# Shaping an antibody interface against RatA

RatA is the ribosome-associated toxin of the bacterial RatAB toxin-antitoxin module. The site considered here comprised a helix near its N terminus, an acidic turn, neighbouring loops rich in proline and tyrosine, and the C-terminal end.

Target sequence: MTEIHRSAQVPYGAAQMYALVTDVASYPQFLPWCDNVEVLQESDAEVQARVSLAVGKLHQHFTTRNRLQPYDSVVMELVEGPFKHLTGFWKFQPLDAGCHVSLDMRFEFKNTLTRLALGGPFNKFANTLMDAFIQRAHDMYG

Starting antibody Fv: VH: QVQLVQSGAEVKKPGASVKVSCKAFGYTFTGYLIHWVRQAPGQGLEWVGWIFPGTGTTRYAQKFQGRVTMTRDTSISTAYMELSRLRSDDTAVYYCARRLSVRHLFFISWGQGTMVTVSS VL: DIQMTQSPSSVSASVGDRVTIACQASQYISKALNWYQQRPGKAPQLLIYAASTLQSGVPSRFSGSGSGTDFTLTINSLQPEDFATYYCQQTGDAPFTFGGGTKLEIK

This is the structural model for those sequences.
Amino acid sequence: MTEIHRSAQVPYGAAQMYALVTDVASYPQFLPWCDNVEVLQESDAEVQARVSLAVGKLHQHFTTRNRLQPYDSVVMELVEGPFKHLTGFWKFQPLDAGCHVSLDMRFEFKNTLTRLALGGPFNKFANTLMDAFIQRAHDMYG
Amino acid sequence: QVQLVQSGAEVKKPGASVKVSCKAFGYTFTGYLIHWVRQAPGQGLEWVGWIFPGTGTTRYAQKFQGRVTMTRDTSISTAYMELSRLRSDDTAVYYCARRLSVRHLFFISWGQGTMVTVSS
Amino acid sequence: DIQMTQSPSSVSASVGDRVTIACQASQYISKALNWYQQRPGKAPQLLIYAASTLQSGVPSRFSGSGSGTDFTLTINSLQPEDFATYYCQQTGDAPFTFGGGTKLEIK
């Protein structure tokens, strides 16, 4: 089980950062290894999406269910993919100016072959995810 | 096409309560927040709060906390806003409104408004 | 709560004029700012979102600018249908507060 914990203070509001994280259809525009996102279901309570990644020489996809607490948090759960477990938790805490954004992510690959093929590249992707969203926020809101 | 249709005008005395309805058409009612916004005569717009019809979860502006209750009836796709202990400065048009989508931070669909008059 | 201050509260202008309306936030909101038009007896209608992006169907004589705390709505070559009240709204954090409005009247 791999755990990733990232946080940052940004000069953008909690509602802005929440909207940016929940706009999964835009992920291919700024996540360098994200080839495509297919939105399967979308409402104010939930976003379900198939995410396609090209990591190194490998192309993989996985499907997530994102349960939403409006303007507050996002809980990401695995529906389908090369993982035994995949969960994520985004939190957006308002500050006097901007917000404190945190991401907690946990994952484990299905088997040894998958872990050897994907582990290194996916660990790098997961560890840079917060930086990519912060940069996107600067591009969209700065 | 999204449409929000509100109940008719109300006249109330100070100290009473009013319950305004907002019936939704053209989309999955339980999937999207309904926001409430009011406008006193000759005054600006004031955000009151939202309800998520899917769970009944609410968030109110602090000014209205303790006096406003937002509910819904999912069987008839209708949201309600009830304001208690009315006073003359609650005289306003009350609107329900919906955002375009989870990622859009603006109100695109508005009800026609419900005039609530509080007078002795 | 984020306070939104609009100025002027009213303005008289003639068809063809250029009108500028200002909106100031009490704290940094980046570009999280919308503009709405409201005609008498009608619900507000979105003109501009994200400070400067025109909503579909809005005439190009409307423009928005600004970031941070200071924002401007500009109407070039005023038309008869533009006489209405204009509101800014911040969307950086709840409660999503509105400015006090600017009433645009025909001279």

Residues are numbered sequentially along each chain, not by an antibody convention. All structures and effects came from computation, and none was measured experimentally.

In the starting model, the heavy chain covered target Asp44, Pro70 and Tyr71, while the light chain lay along target Pro11 through Gln16. Each design was compared with the working design, the best so far, and its mutations were kept only if it ranked higher.

## The heavy-chain loops and their light-chain neighbours

Once heavy Arg103 to Lys, heavy Leu105 to Phe and light Asp93 to Ser were introduced, the predicted interaction weakened greatly. The arginine had formed a salt bridge with target Asp23, the leucine had rested on target Gln16 and Ala19, and the aspartate had met target Pro94. The variant could not be placed reliably, and no single mutation could be blamed.

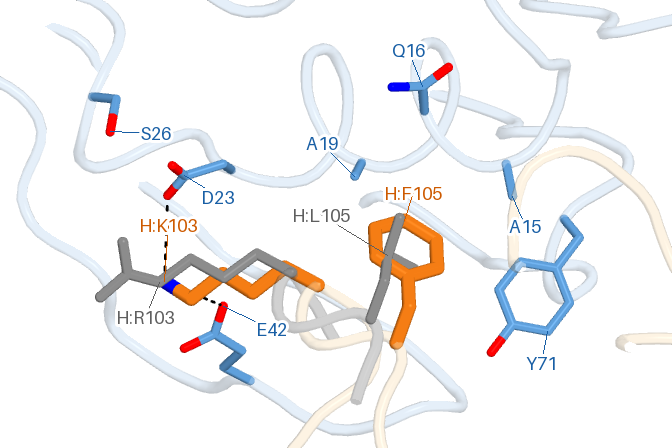
Heavy Arg103 to Lys and Leu105 to Phe near target Gln16, Ala19 and Asp23, with old side chains gray, new ones orange and target residues blue. Each close-up shows one of several predicted models, with close polar atoms joined by dashes; a bond that most other predictions lack is treated as absent in the text.

As a result of heavy Leu100 to Pro and light Ile29 to Lys, predicted affinity increased greatly, and this became the working design. Heavy position 100 had no lasting target contact before or after, and light position 29 only grazed target Gln16. Elsewhere, light Lys31 gained a hydrogen bond to the backbone of target Gly142, while heavy Tyr32 and Arg99 lost some packing. Proline may have stiffened CDR-H3 in a useful shape, but direct contacts did not explain the gain.

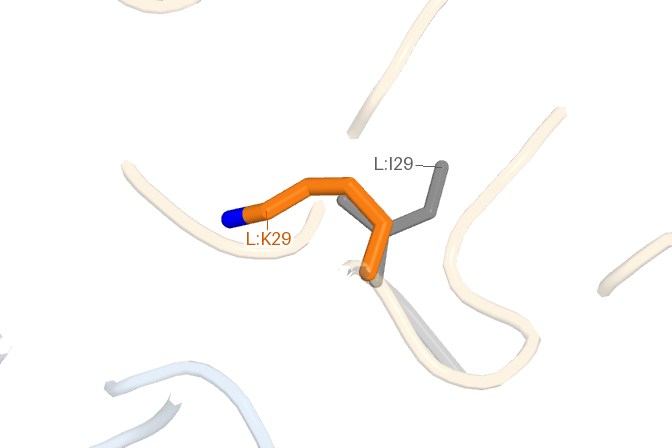
Light Ile29 to Lys, with no target residue close enough to draw.

With heavy Gly31 to Asp, Leu33 to Phe and Val102 to Pro in place, modelled binding was far weaker than for the working design. All three original residues had engaged target Asp44, the first two through backbone hydrogen bonds. No dependable complex emerged. Charge repulsion, crowding or a distorted loop could each have contributed.

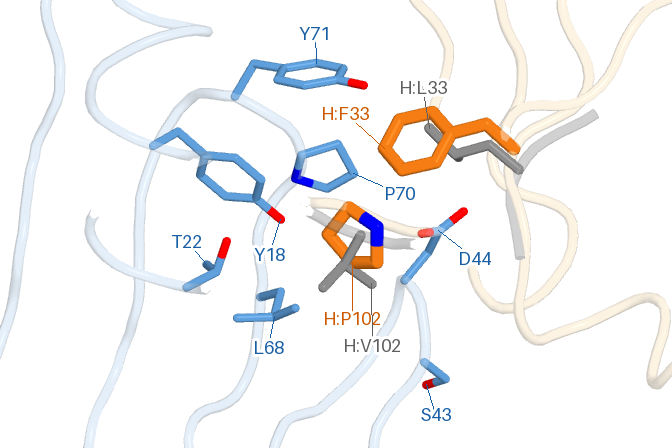
Heavy Val102 to Pro and Leu33 to Phe near target Asp44, Pro70 and Tyr71.

Once heavy Val102 to Arg and light Lys31 to Trp were introduced, the computed interaction weakened sharply. The valine had fitted against target Glu42, Ser43 and Asp44, and the lysine had reached target Tyr141 and Gly142. Both replacements were bulkier and may not have fitted, although the variant's placement was too uncertain to tell.

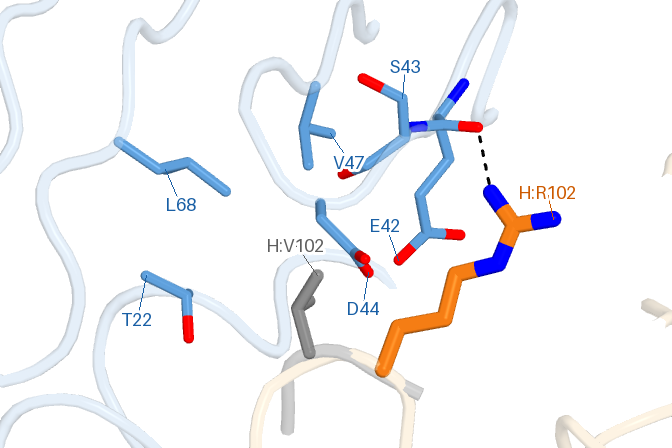
Heavy Val102 to Arg beside target Glu42, Ser43 and Asp44.

As a result of heavy Leu33 to Arg, heavy Ser101 to Asp and light Ser30 to Lys, expected affinity fell steeply. Charges replaced a leucine nestled against target Pro70 and Tyr71, a heavy-chain serine skimming target Glu42, and a light-chain serine against target Tyr12. No credible binding mode remained, perhaps because arginine was buried or aspartate repelled the glutamate.

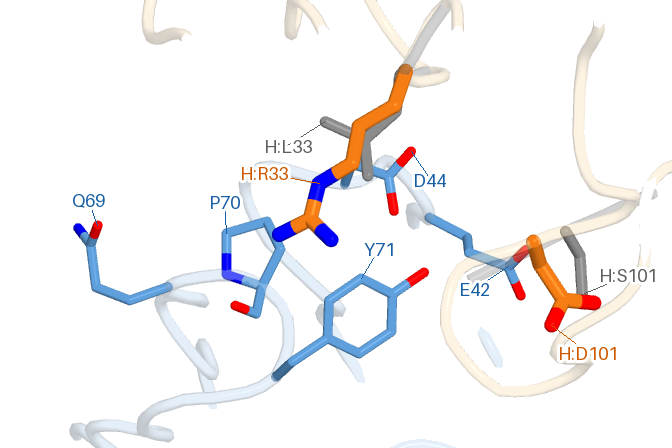
Heavy Leu33 to Arg and Ser101 to Asp, overlaid on the earlier pose near target Glu42, Asp44 and Tyr71.

With heavy Val102 to Leu, light Gly92 to Tyr and light Phe96 to Tyr in place, predicted binding was much weaker. The valine had adjoined the acidic turn, the glycine had hydrogen-bonded to the backbone of target Ala14 and Ala15, and the phenylalanine had touched target Ala15 and Tyr71. Such close backbone pairing probably left little room for tyrosine, but no reliable structure was available to show this.

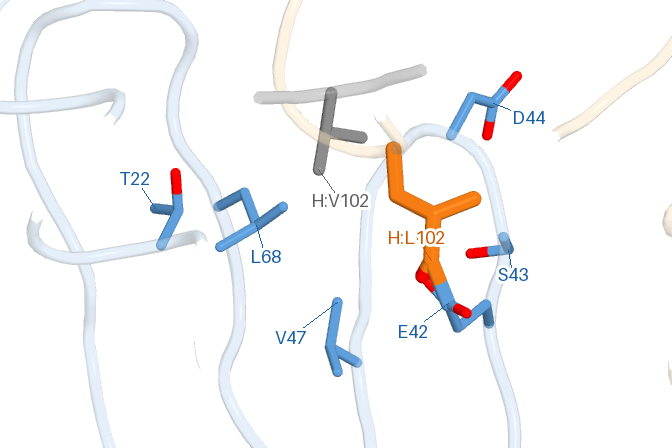
Heavy Val102 to Leu near target Glu42, Asp44 and Leu68.

Once heavy Arg99 to Ser was introduced, the modelled interaction weakened. Arginine had formed a salt bridge with target Asp44 and a hydrogen bond with target Tyr71, whereas serine made no consistent contact. Heavy Val102 exchanged some partners, apparently without making up for the long, charged side chain.

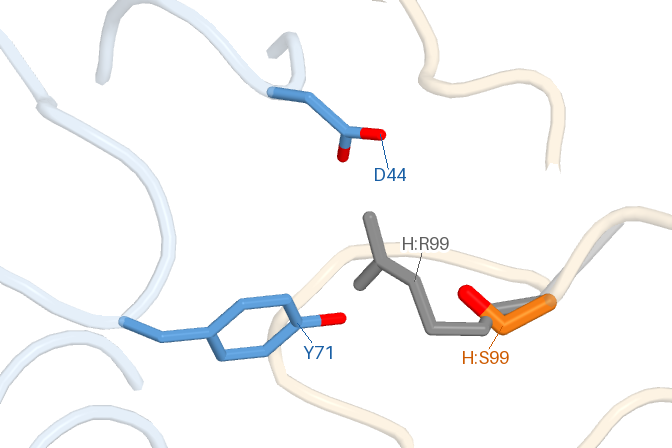
Heavy Arg99 to Ser beside target Asp44 and Tyr71.

## CDR-H2 and the light-chain side of the site

As a result of heavy Phe52 to Leu, predicted affinity increased, and the mutation joined the working design. Both side chains lay against target Asp44 and Ala45. Since the partners were unchanged, the smaller, more flexible leucine may simply have fitted the turn better.

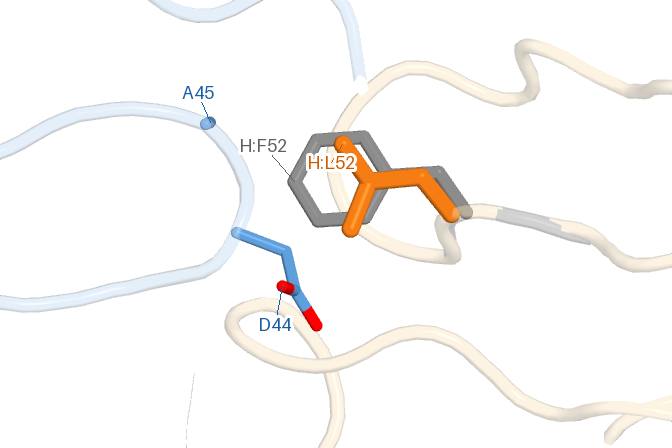
Heavy Phe52 to Leu beside target Asp44 and Ala45.

With light Lys29 to Ile in place, computed binding was weaker than for the working design, so lysine stayed. Either residue only brushed target Gln16. Neighbouring light Ser30 switched its hydrogen bond from the backbone of target Tyr141 to target Gln16, and heavy Trp50 and light Gln27 gained contacts. These shifts gave no clear reason for the decline.

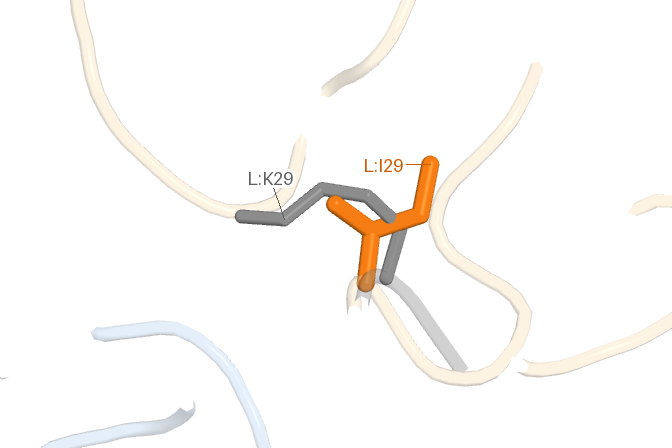
Light Lys29 to Ile, with no target residue within drawing range.

Once heavy Leu33 to Lys, heavy Leu105 to Asp and light Ser30 to Phe were introduced, the predicted interaction weakened severely. The leucines had covered the target's Pro70–Tyr71 patch and its helix face around Ala15 and Ala19, and the serine had bonded to the backbone of target Tyr141. The complex became ill defined, plausibly because charges suited these largely nonpolar surfaces poorly.

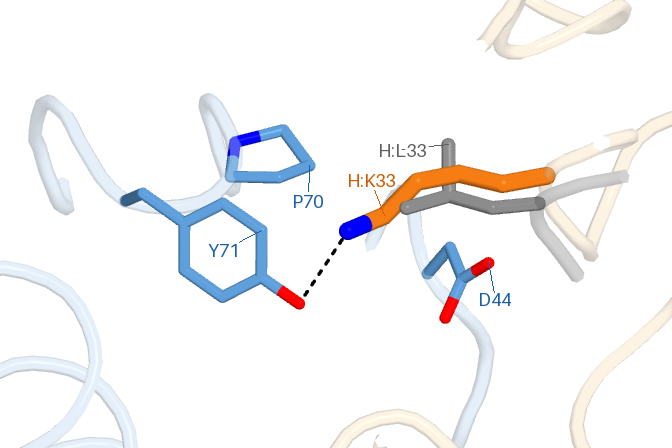
Heavy Leu33 to Lys near target Asp44, Pro70 and Tyr71.

As a result of light Lys29 to Ile, Thr91 to Gly and Asp93 to Val, expected affinity increased, and all three entered the working design. Light position 93 traded a hydrogen bond to the backbone of target Ala14 for nonpolar contact with target Pro94, while the other two positions stayed marginal. Heavy Tyr32, Trp50 and Leu52 gained packing, although heavy Arg99 lost its salt bridge and heavy Val102 left target Glu42 and Ser43. Because the isoleucine alone had been unfavourable, the benefit probably depended on one or both CDR-L3 mutations.

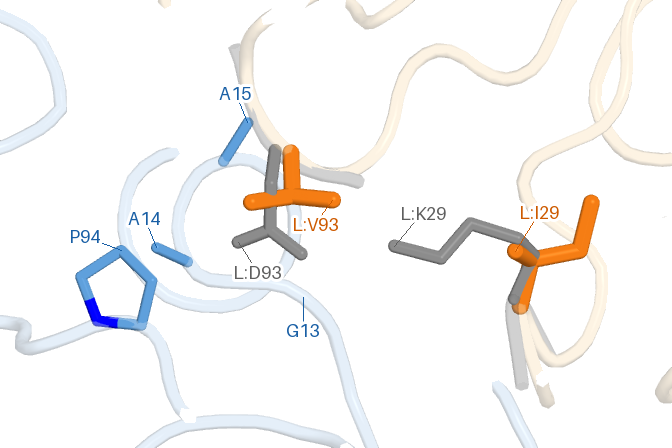
Light Asp93 to Val and Lys29 to Ile, shown with target Ala14, Ala15 and Pro94.

## Around the acidic turn and the helix

With heavy Gly31 to Arg, heavy Thr57 to Lys and light Gly92 to Tyr in place, modelled binding was far weaker. The threonine had scarcely reached target Gln69, but both glycines had paired with target backbone, at Asp44 and at Ala14 and Ala15 respectively. Large side chains may have blocked that approach, though no trustworthy arrangement was obtained.

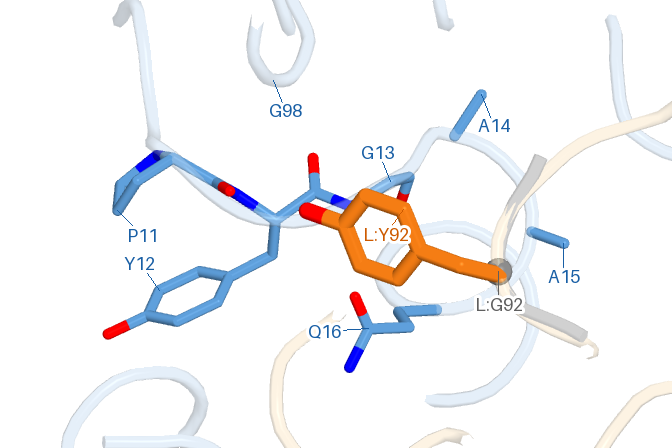
Light Gly92 to Tyr, overlaid on the earlier pose near target Gly13, Ala14 and Ala15.

Once heavy Leu52 to Ile was introduced, the computed interaction weakened greatly. Leucine had spanned target Ala45 and Pro70, whereas isoleucine kept only the proline. Heavy Trp50 also lost contact with target Tyr71, and heavy Tyr32 lost its hydrogen bond to target Glu42. Leucine and isoleucine are isomers, so the likely cause was shape, with isoleucine branching nearer the backbone.

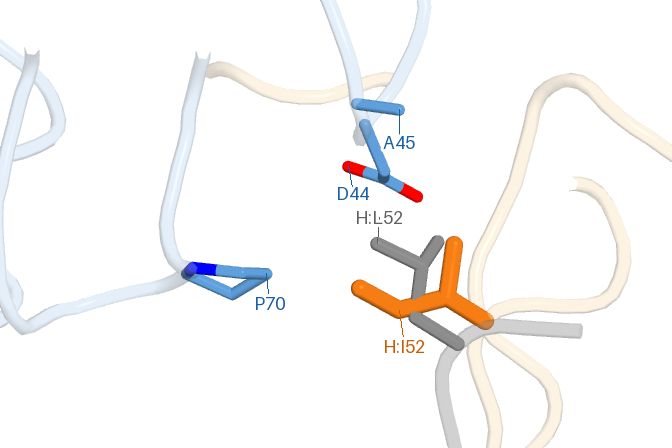
Heavy Leu52 to Ile near target Asp44, Ala45 and Pro70.

As a result of heavy Tyr32 to Thr, predicted affinity decreased sharply. Tyrosine had lain across target Ser43 and Asp44 and hydrogen-bonded to the backbone of target Glu42. Threonine held no stable contact, presumably being too short despite its hydroxyl. Heavy Arg103 also moved from the turn into a salt bridge with target Asp23.

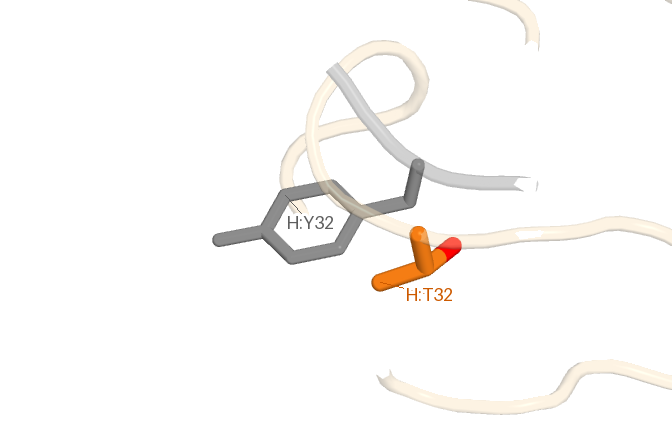
Heavy Tyr32 to Thr, with the old binder overlaid on the new pose and no target residue near enough to draw.

With light Gly92 to Ala and Val93 to Asp in place, expected binding was weaker than for the working design. Alanine preserved the backbone bonds to target Ala14 and Ala15, and aspartate still met target Pro94, but heavy Tyr32 and Arg103 lost hydrogen bonds to the acidic turn. A carboxylate may have suited proline less well than valine did, although the added methyl group could also have mattered.

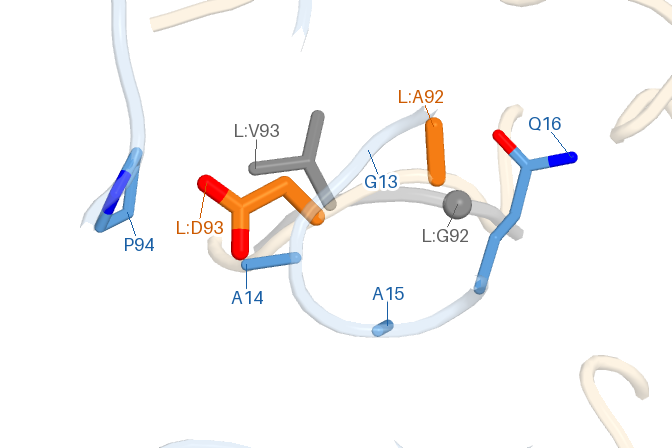
Light Gly92 to Ala and Val93 to Asp near target Ala14, Ala15 and Pro94.

Once heavy Arg103 to Asn was introduced, the modelled interaction weakened severely. In the working design, arginine had stretched past target Thr22 and Asp23 to form a salt bridge with Glu42 and a hydrogen bond to the Ser43 backbone. Asparagine reached only target Ala19 and Thr22, bonding to the latter's backbone, and heavy Trp50, Leu52 and Val102 lost packing. Both length and charge probably counted.

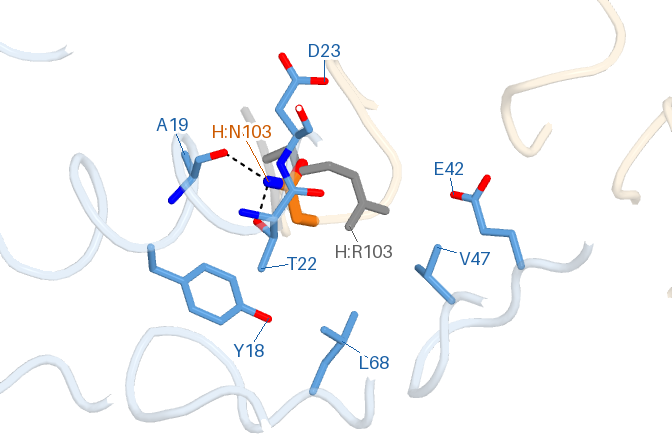
Heavy Arg103 to Asn near target Ala19, Thr22, Asp23 and Glu42.

As a result of heavy Arg103 to Thr and light Ser30 to Asn, computed affinity decreased greatly, and the antibody docked differently. Threonine touched target Ala19, Thr22 and Asp23 but offered no salt bridge. Serine had engaged target Tyr12, Gln16 and Tyr141, whereas asparagine merely skimmed target Pro70, Tyr71 and Asp72. The two effects could not be separated.

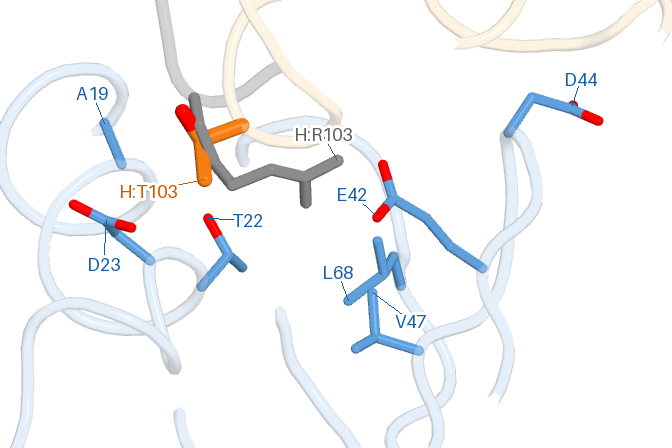
Heavy Arg103 to Thr near target Ala19, Thr22, Asp23 and Glu42.

## The whole interface

The best design overall carried heavy Phe52 to Leu, heavy Leu100 to Pro, light Thr91 to Gly and light Asp93 to Val, with light position 29 back at isoleucine. It ranked far above the start, and its interface was predicted with confidence.

Final sequence: VH: QVQLVQSGAEVKKPGASVKVSCKAFGYTFTGYLIHWVRQAPGQGLEWVGWILPGTGTTRYAQKFQGRVTMTRDTSISTAYMELSRLRSDDTAVYYCARRPSVRHLFFISWGQGTMVTVSS VL: DIQMTQSPSSVSASVGDRVTIACQASQYISKALNWYQQRPGKAPQLLIYAASTLQSGVPSRFSGSGSGTDFTLTINSLQPEDFATYYCQQGGVAPFTFGGGTKLEIK

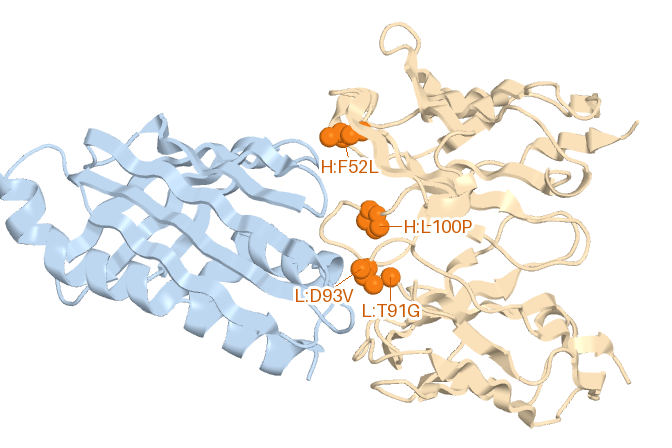
The final complex, with the target pale blue, the binder pale orange and side chains differing from the start as orange spheres.

The predictions favoured a binder that surrounded the target's Glu42–Ala45 turn. Single mutations gave the firmest guidance: tyrosine at heavy 32 to cover the turn, arginine at heavy 103 to reach its negative charge, arginine at heavy 99 to bond with target Tyr71, and leucine rather than phenylalanine or isoleucine at heavy 52.

Combined mutations suggested, less certainly, nonpolar residues at heavy 33, 102 and 105 and light 93 and 96, serine at light 30, and glycine at heavy 31 and light 92, where the backbones paired. Proline at heavy 100 and glycine at light 91 accompanied gains with little or no direct contact. The predictions disfavoured shortening the long polar side chains, placing charge against nonpolar patches, and adding bulk where the two backbones met.